# A nanobody against a SAM domain-containing protein

The starting design is a 117-residue nanobody set against a SAM domain-containing protein from Clupeocephala. Structures and outcomes here are all computed; none comes from an assay.

Target sequence: MADLEINPKNKKQRTQLDDTAPSGLPVDENHFLSGNPAHWSVEEVCQFISSLQGCEDLASQFLSQEIDGQALMLLKEEHLMSTMNIKLGPALKICASINSLKD

Starting nanobody: QVQLQESGGGLVEAGGSLRLSCLGSGLIDSFSIMGWFRQAPGKEREFVASISKPDSFTNYADSVKGRFTISRDNAKNTVYLQMSSLKPEDTAVYYCAGLDYDGRSVWGQGTQVTVSS

Backbone model:
Amino acid sequence: MADLEINPKNKKQRTQLDDTAPSGLPVDENHFLSGNPAHWSVEEVCQFISSLQGCEDLASQFLSQEIDGQALMLLKEEHLMSTMNIKLGPALKICASINSLKD
Amino acid sequence: QVQLQESGGGLVEAGGSLRLSCLGSGLIDSFSIMGWFRQAPGKEREFVASISKPDSFTNYADSVKGRFTISRDNAKNTVYLQMSSLKPEDTAVYYCAGLDYDGRSVWGQGTQVTVSS
């Protein structure tokens, strides 16, 4: 039973378990990519993309385009497809994953 | 489910070095991101460092940048934390953790690092 590790309502928020992370990571989520996604560094964005099944190999393009959390929150399919040359399928998956962060 | 076991903790003098290891009971390829967290007495657990795959993007807490290096050796099924220039404030229990593709985290039981002044 690992339901505590999957806390989707709070994945963008701070943790509430026994070791709240002062480094901006929520304690009870203990996620590498928790906190406010809009404040992620480019490296954190790259780790996020690497965590998306089927999109792992695309993370280097986010590094080369210097996509940080603020930019990530503004991305749309047209940016991914036209500017970053990402195919429609992965582009839709990435956008869906970005939208789930905005809850 | 892959289990994680840390090793390499101990007592070290300030300014010294220590290498932590995190061994998986099964293939660590099941984790998209692996890394280290630490918890000092009376404090909350904090992020230390992480490494993703396949391109090995790393991230470090500001307090350890330039002193700690995370690395992964898939052939040995192990993630390492090389710690140098250790300070008394690095004293903590260090936990290895992995994030699977379902968003679940797996944690080791922790290894104690004590830095004497």

Numbering runs sequentially along each chain, without an antibody scheme. The nanobody surrounds the target's loop residue F32 with I33, F37, S50 and L99. Its CDR2 lies along the target's helices, with S50 and F57 hydrogen-bonding to target Q47, while Y101 in CDR3 reaches target S51, Q53 and E56. Each candidate mutates the incumbent, the best design up to that point, and is compared with it.

## Around target F32

The first candidate is S50I/L99N. Both original binder residues touch target F32, and the serine also hydrogen-bonds to target Q47. The pair is predicted to bind much more weakly, with no reliable placement of the nanobody. Losing a hydroxyl at one position and a greasy contact at the other could each be costly.

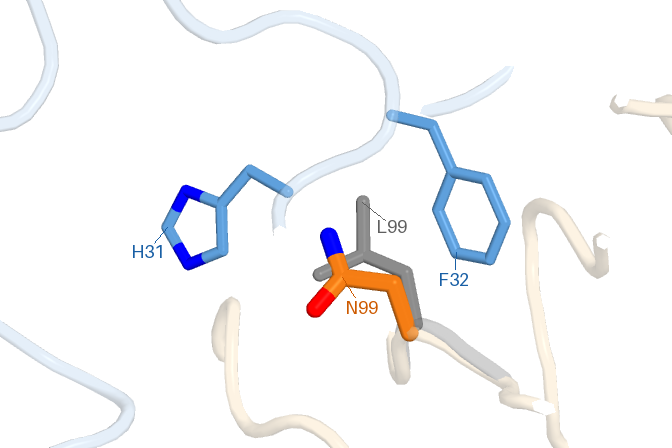
L99N beside target H31 and F32, with the variant overlaid on the earlier pose; old side chains are gray, new ones orange and target residues blue. Throughout, dashed lines are the polar contacts of just the one model drawn; a bond that most other predictions lack is treated as absent in the text.

S105T changes a CDR3 serine that only grazes target E29, N30 and H31. It is expected to help, and becomes the incumbent. The threonine itself just brushes target D28, H31 and F32, but the nanobody resettles, bringing its A97 against F32 and W107 against H31. The benefit probably comes through this repositioning.

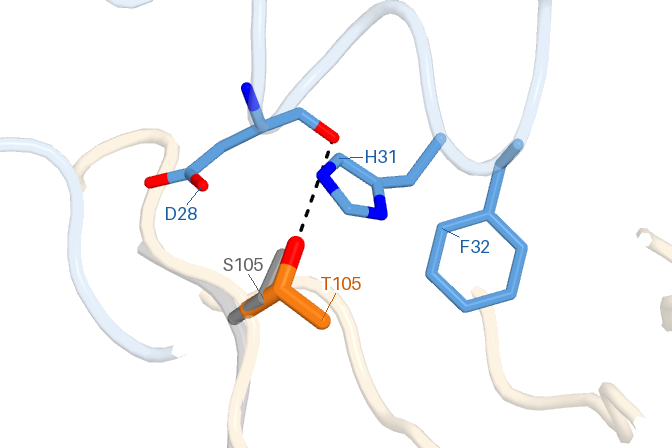
S105T near target D28, H31 and F32, with the old binder overlaid on the new pose.

G35T adds a side chain where the binder's glycine skims target F32. Predicted binding is far weaker. The nanobody docks differently and the threonine finds no consistent partner, suggesting that glycine leaves space the original arrangement needs.

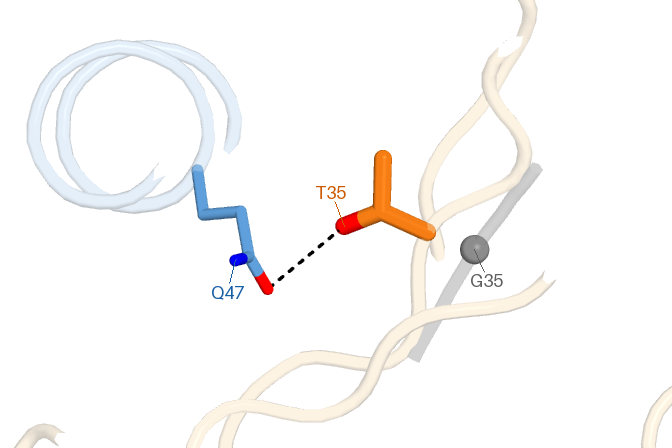
G35T and target Q47, with the old binder overlaid on the new pose.

## CDR2 and the flanking loops

P54V replaces a CDR2 proline resting against target E56. This candidate is predicted to bind more tightly and takes over, carrying T105 with it. Valine keeps the E56 contact. Elsewhere the binder's S52 eases off target Q47, R104 meets target V27, and T105 forms a main-chain hydrogen bond with target D28. Removing proline's constraint may let the nanobody seat better.

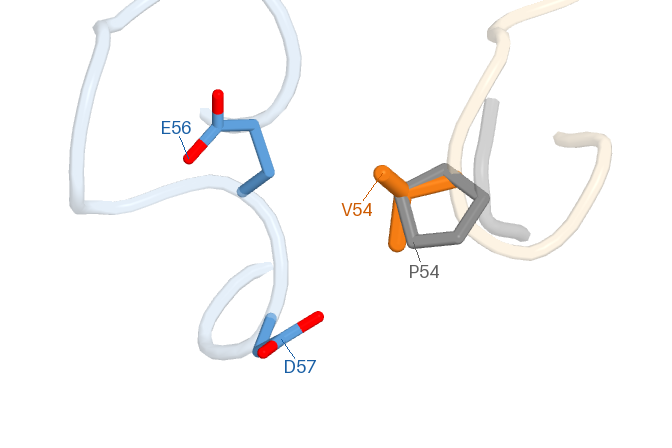
P54V beside target E56 and D57.

In I33T/T105R, the binder's isoleucine had touched target F32 and Q47, and its threonine had hydrogen-bonded to the backbone of target D28, E29 and H31. The combination is expected to hurt badly. The nanobody moves, both new residues contact only F32, and those hydrogen bonds disappear, as does one from binder S50 to Q47. A smaller, more polar residue at 33 or a bulky one at 105 could be responsible.

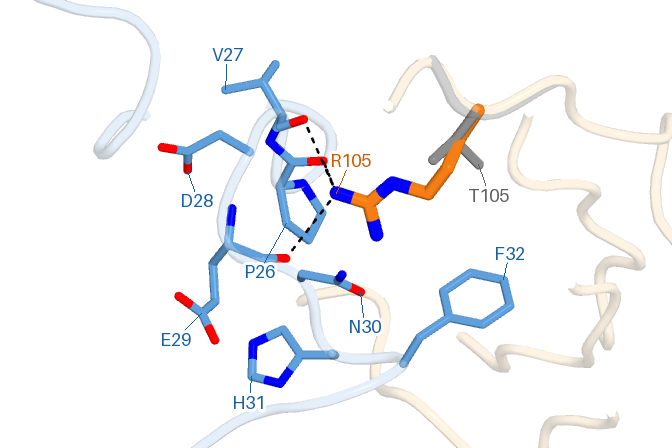
T105R along target P26 to F32, with the old binder overlaid on the new pose.

V54N/F57L alters the binder's valine at target E56 and the phenylalanine that spans target C46, A59, S60 and L63. The model predicts weaker binding. Asparagine keeps E56 and hydrogen-bonds to target D57; leucine retains C46, A59 and the backbone bond to Q47, but loses S60 and L63. Binder Y101 also leaves target L52. The added hydrogen bond apparently cannot offset the losses, though neither mutation is isolated.

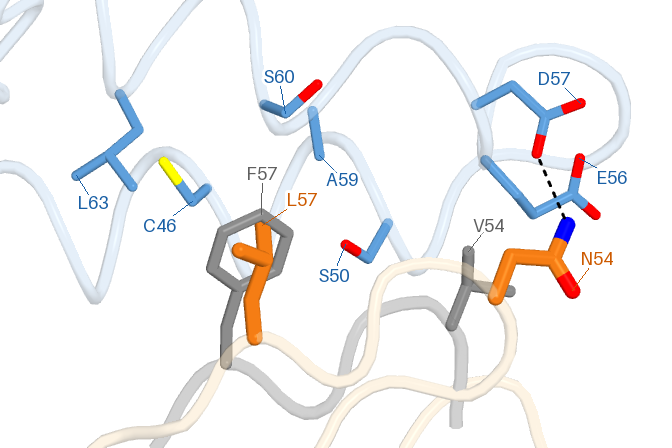
V54N and F57L among target C46, E56, D57, A59, S60 and L63.

S32D/L99M changes a CDR1 serine lying against target S51 and the leucine touching target N30 and F32. It is predicted to bind far more weakly, and no dependable complex emerges. Aspartate may be hard to bury, or methionine may fit the aromatic ring less snugly.

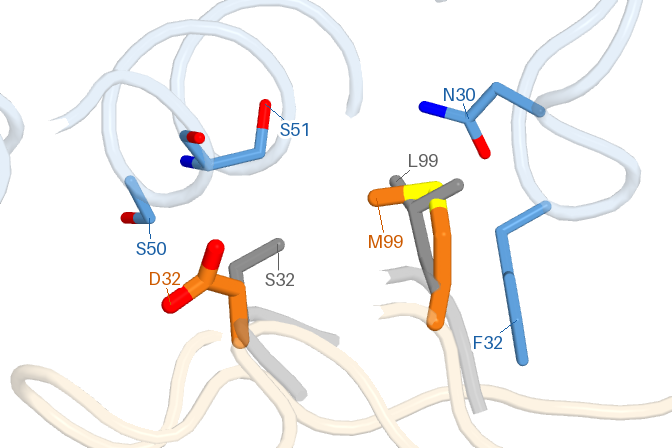
S32D and L99M near target N30, F32, S50 and S51.

T58V swaps hydroxyl for methyl on a CDR2 residue at the fringe of target E43 and Q47. Predicted binding is essentially unchanged, so the incumbent stays. Valine makes the same faint contacts, implying that the hydroxyl contributes little.

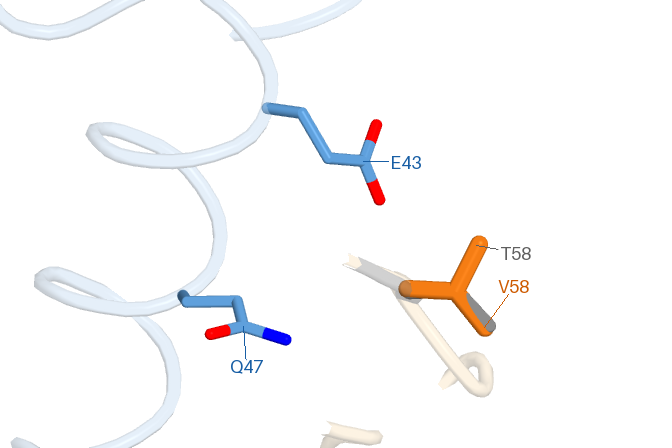
T58V near target E43 and Q47, with the old binder overlaid on the new pose.

I33Y/T105S revisits the binder's isoleucine between target F32 and Q47 and the threonine bonded to the target's loop backbone. A large loss of affinity is predicted, and the nanobody cannot be placed with confidence. Serine at 105 allowed docking in the starting design, so crowding by tyrosine is the likelier culprit, although it was not tested alone.

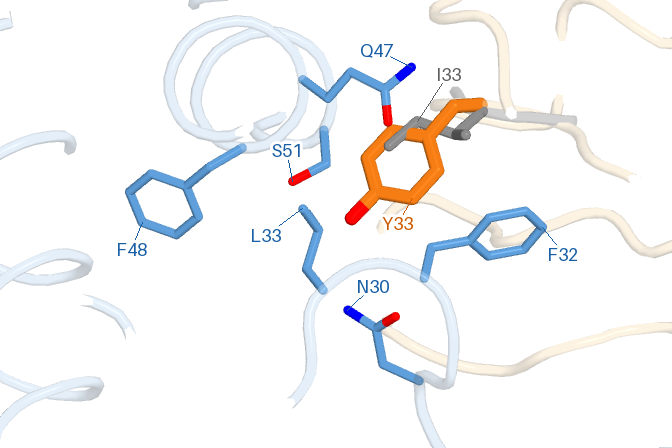
I33Y near target F32, Q47 and F48, with the variant overlaid on the earlier pose.

## The edges of CDR2 and CDR3

G103Y puts a ring on a CDR3 glycine whose backbone hydrogen-bonds to that of target N30. It is expected to make no real difference and is not kept. Tyrosine touches target N7, N30 and S51 and hydrogen-bonds to S51, but the main-chain bonds from binder 103 and 105 are gone. The gains and losses seem to cancel.

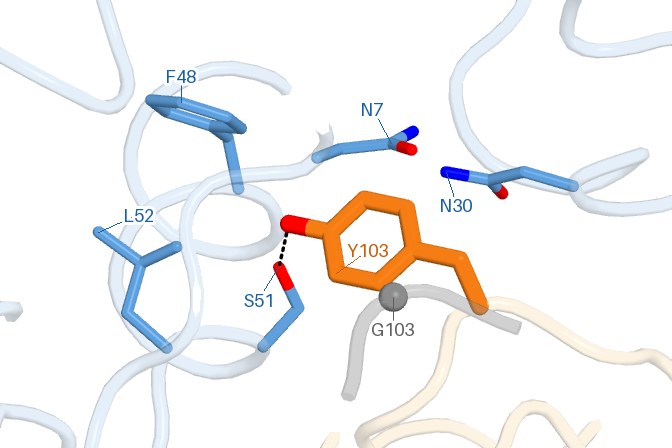
G103Y among target N7, N30, F48, S51 and L52.

S52A removes a binder hydroxyl that sits just within reach of target Q47 and S50. The candidate is predicted to bind more weakly. Alanine's contacts are equally marginal, yet binder S50, G103 and T105 each lose a hydrogen bond to the target. Perhaps the serine helps hold CDR2 in shape.

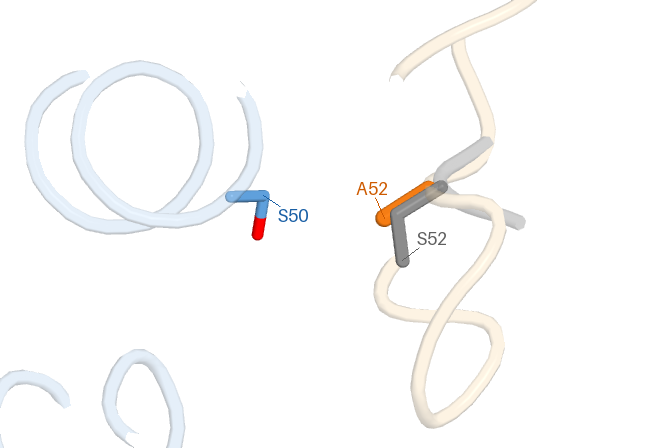
S52A near target S50, with the old binder overlaid on the new pose.

V54L lengthens the binder side chain beside target E56. This is expected to hurt, even though leucine reaches target D57 as well. The contacts do not explain the result; a compact side chain may simply suit this acidic edge.

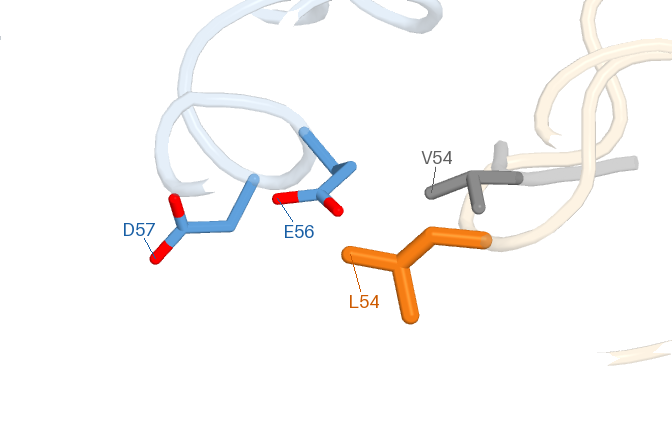
V54L beside target E56 and D57.

Y101L replaces the CDR3 tyrosine that covers target S51, L52, Q53 and E56 and hydrogen-bonds to E56. Predicted affinity falls. Leucine merely grazes Q53, presumably because it lacks both the ring's reach and its hydroxyl.

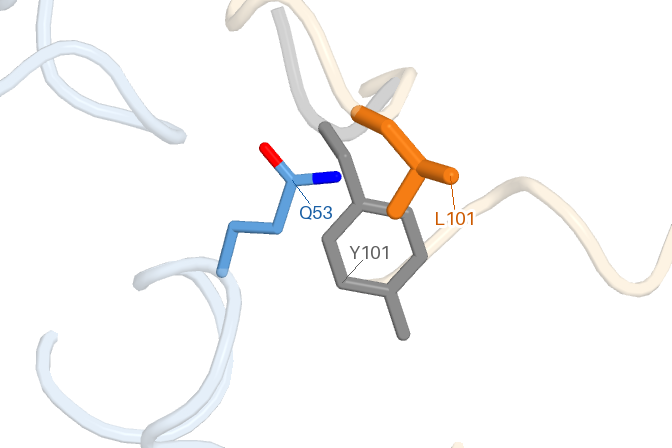
Y101L near target Q53, with the old binder overlaid on the new pose.

## On either side of target Q47

I33L/F57I changes the binder's isoleucine at target F32 and Q47 and its phenylalanine over target C46, A59, S60 and L63. The pair is predicted to bind more tightly and becomes the incumbent, retaining V54 and T105. L33 keeps both partners, while I57 keeps C46, A59 and the backbone bond to Q47. As the nanobody shifts, its framework F47 joins target F32 and V54 reaches target D57, while contacts with target V27 and N30 are lost. Fuller enclosure of F32 may explain the gain, which cannot be assigned to either mutation.

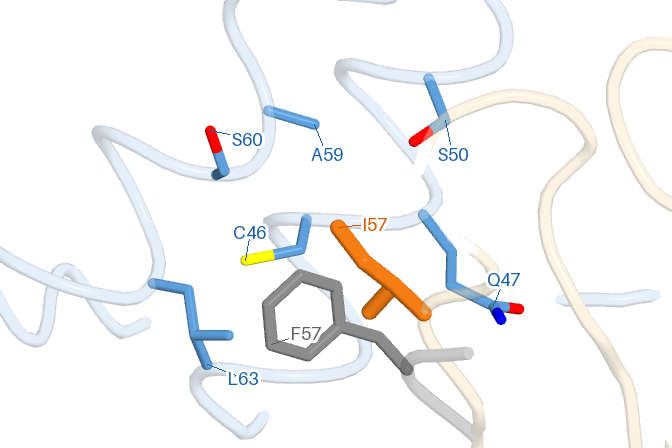
F57I among target C46, Q47, S50, A59, S60 and L63.

T58P returns to the binder threonine on the margin of target E43 and Q47. It is expected to hurt severely. Proline's contacts are just as slight, but the nanobody moves and its W107 picks up target N30. Since valine was tolerated, the likely problem is a backbone constraint next to I57, which bonds to Q47.

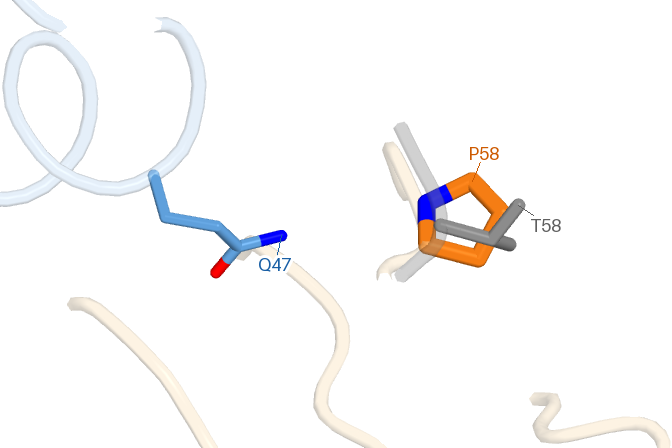
T58P near target Q47.

## Along CDR3

G98R replaces a binder glycine lightly touching target F32. Binding is predicted to be much weaker. Arginine gains no firm contact, the nanobody is displaced, and its F47 comes off F32. There is probably too little room for a long, charged side chain.

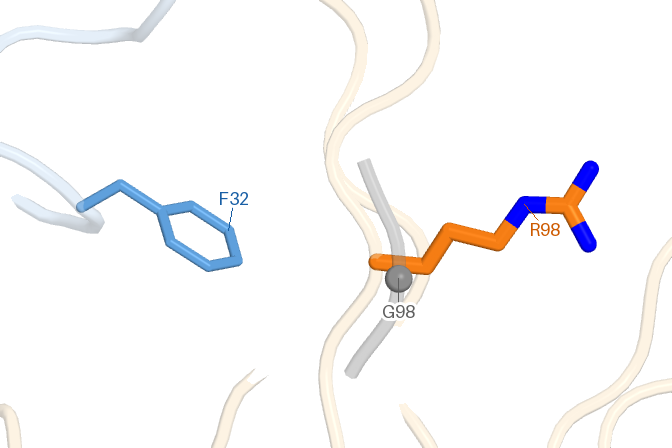
G98R near target F32.

D102N/G103Y changes two CDR3 residues that now only brush target S23 and, for the glycine, G24. This candidate is predicted to bind far more weakly and yields no trustworthy docking. G103Y alone was neutral in an earlier incumbent, so the cause could be the lost charge, the combination, or a changed setting for the tyrosine.

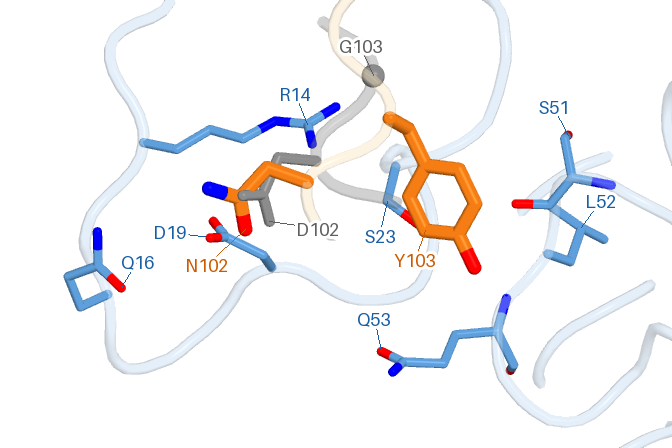
D102N and G103Y near target R14, S23, S51 and Q53, with the variant overlaid on the earlier pose.

## What the target wants

The best design carries I33L/P54V/F57I/S105T. It is predicted to bind much more tightly than the start, with moderate confidence in the modelled interface.

Final nanobody: QVQLQESGGGLVEAGGSLRLSCLGSGLIDSFSLMGWFRQAPGKEREFVASISKVDSITNYADSVKGRFTISRDNAKNTVYLQMSSLKPEDTAVYYCAGLDYDGRTVWGQGTQVTVSS

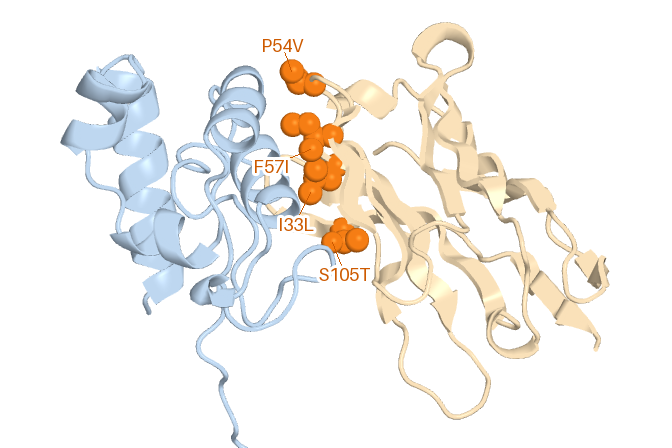
The final complex, with the target pale blue, the binder pale orange and side chains that differ from the start as orange spheres.

The predictions favor a largely hydrophobic cradle for target F32, built from binder L33, F37, F47, A97 and L99, with W107 and F37 against neighboring target H31. They favor keeping glycine at binder 35 and 98, where added bulk appears to dislodge the nanobody.

Along the target's helices, the preferred binder has serine at 50 to hydrogen-bond with target Q47, serine at 52, and a hydrophobic residue at 57 that covers target C46 and A59 while its backbone bonds to Q47. Valine at 54 and tyrosine at 101 suit the edge around target E56. Threonine is favored at 105, probably for its effect on the overall fit.

The predictions argue against proline at binder 58 and leucine at 54 or 101. Polar or bulky replacements at 33 and any change at 99 also look risky, though these were seen only in pairs. Extra contacts at the rim do not by themselves improve predicted binding.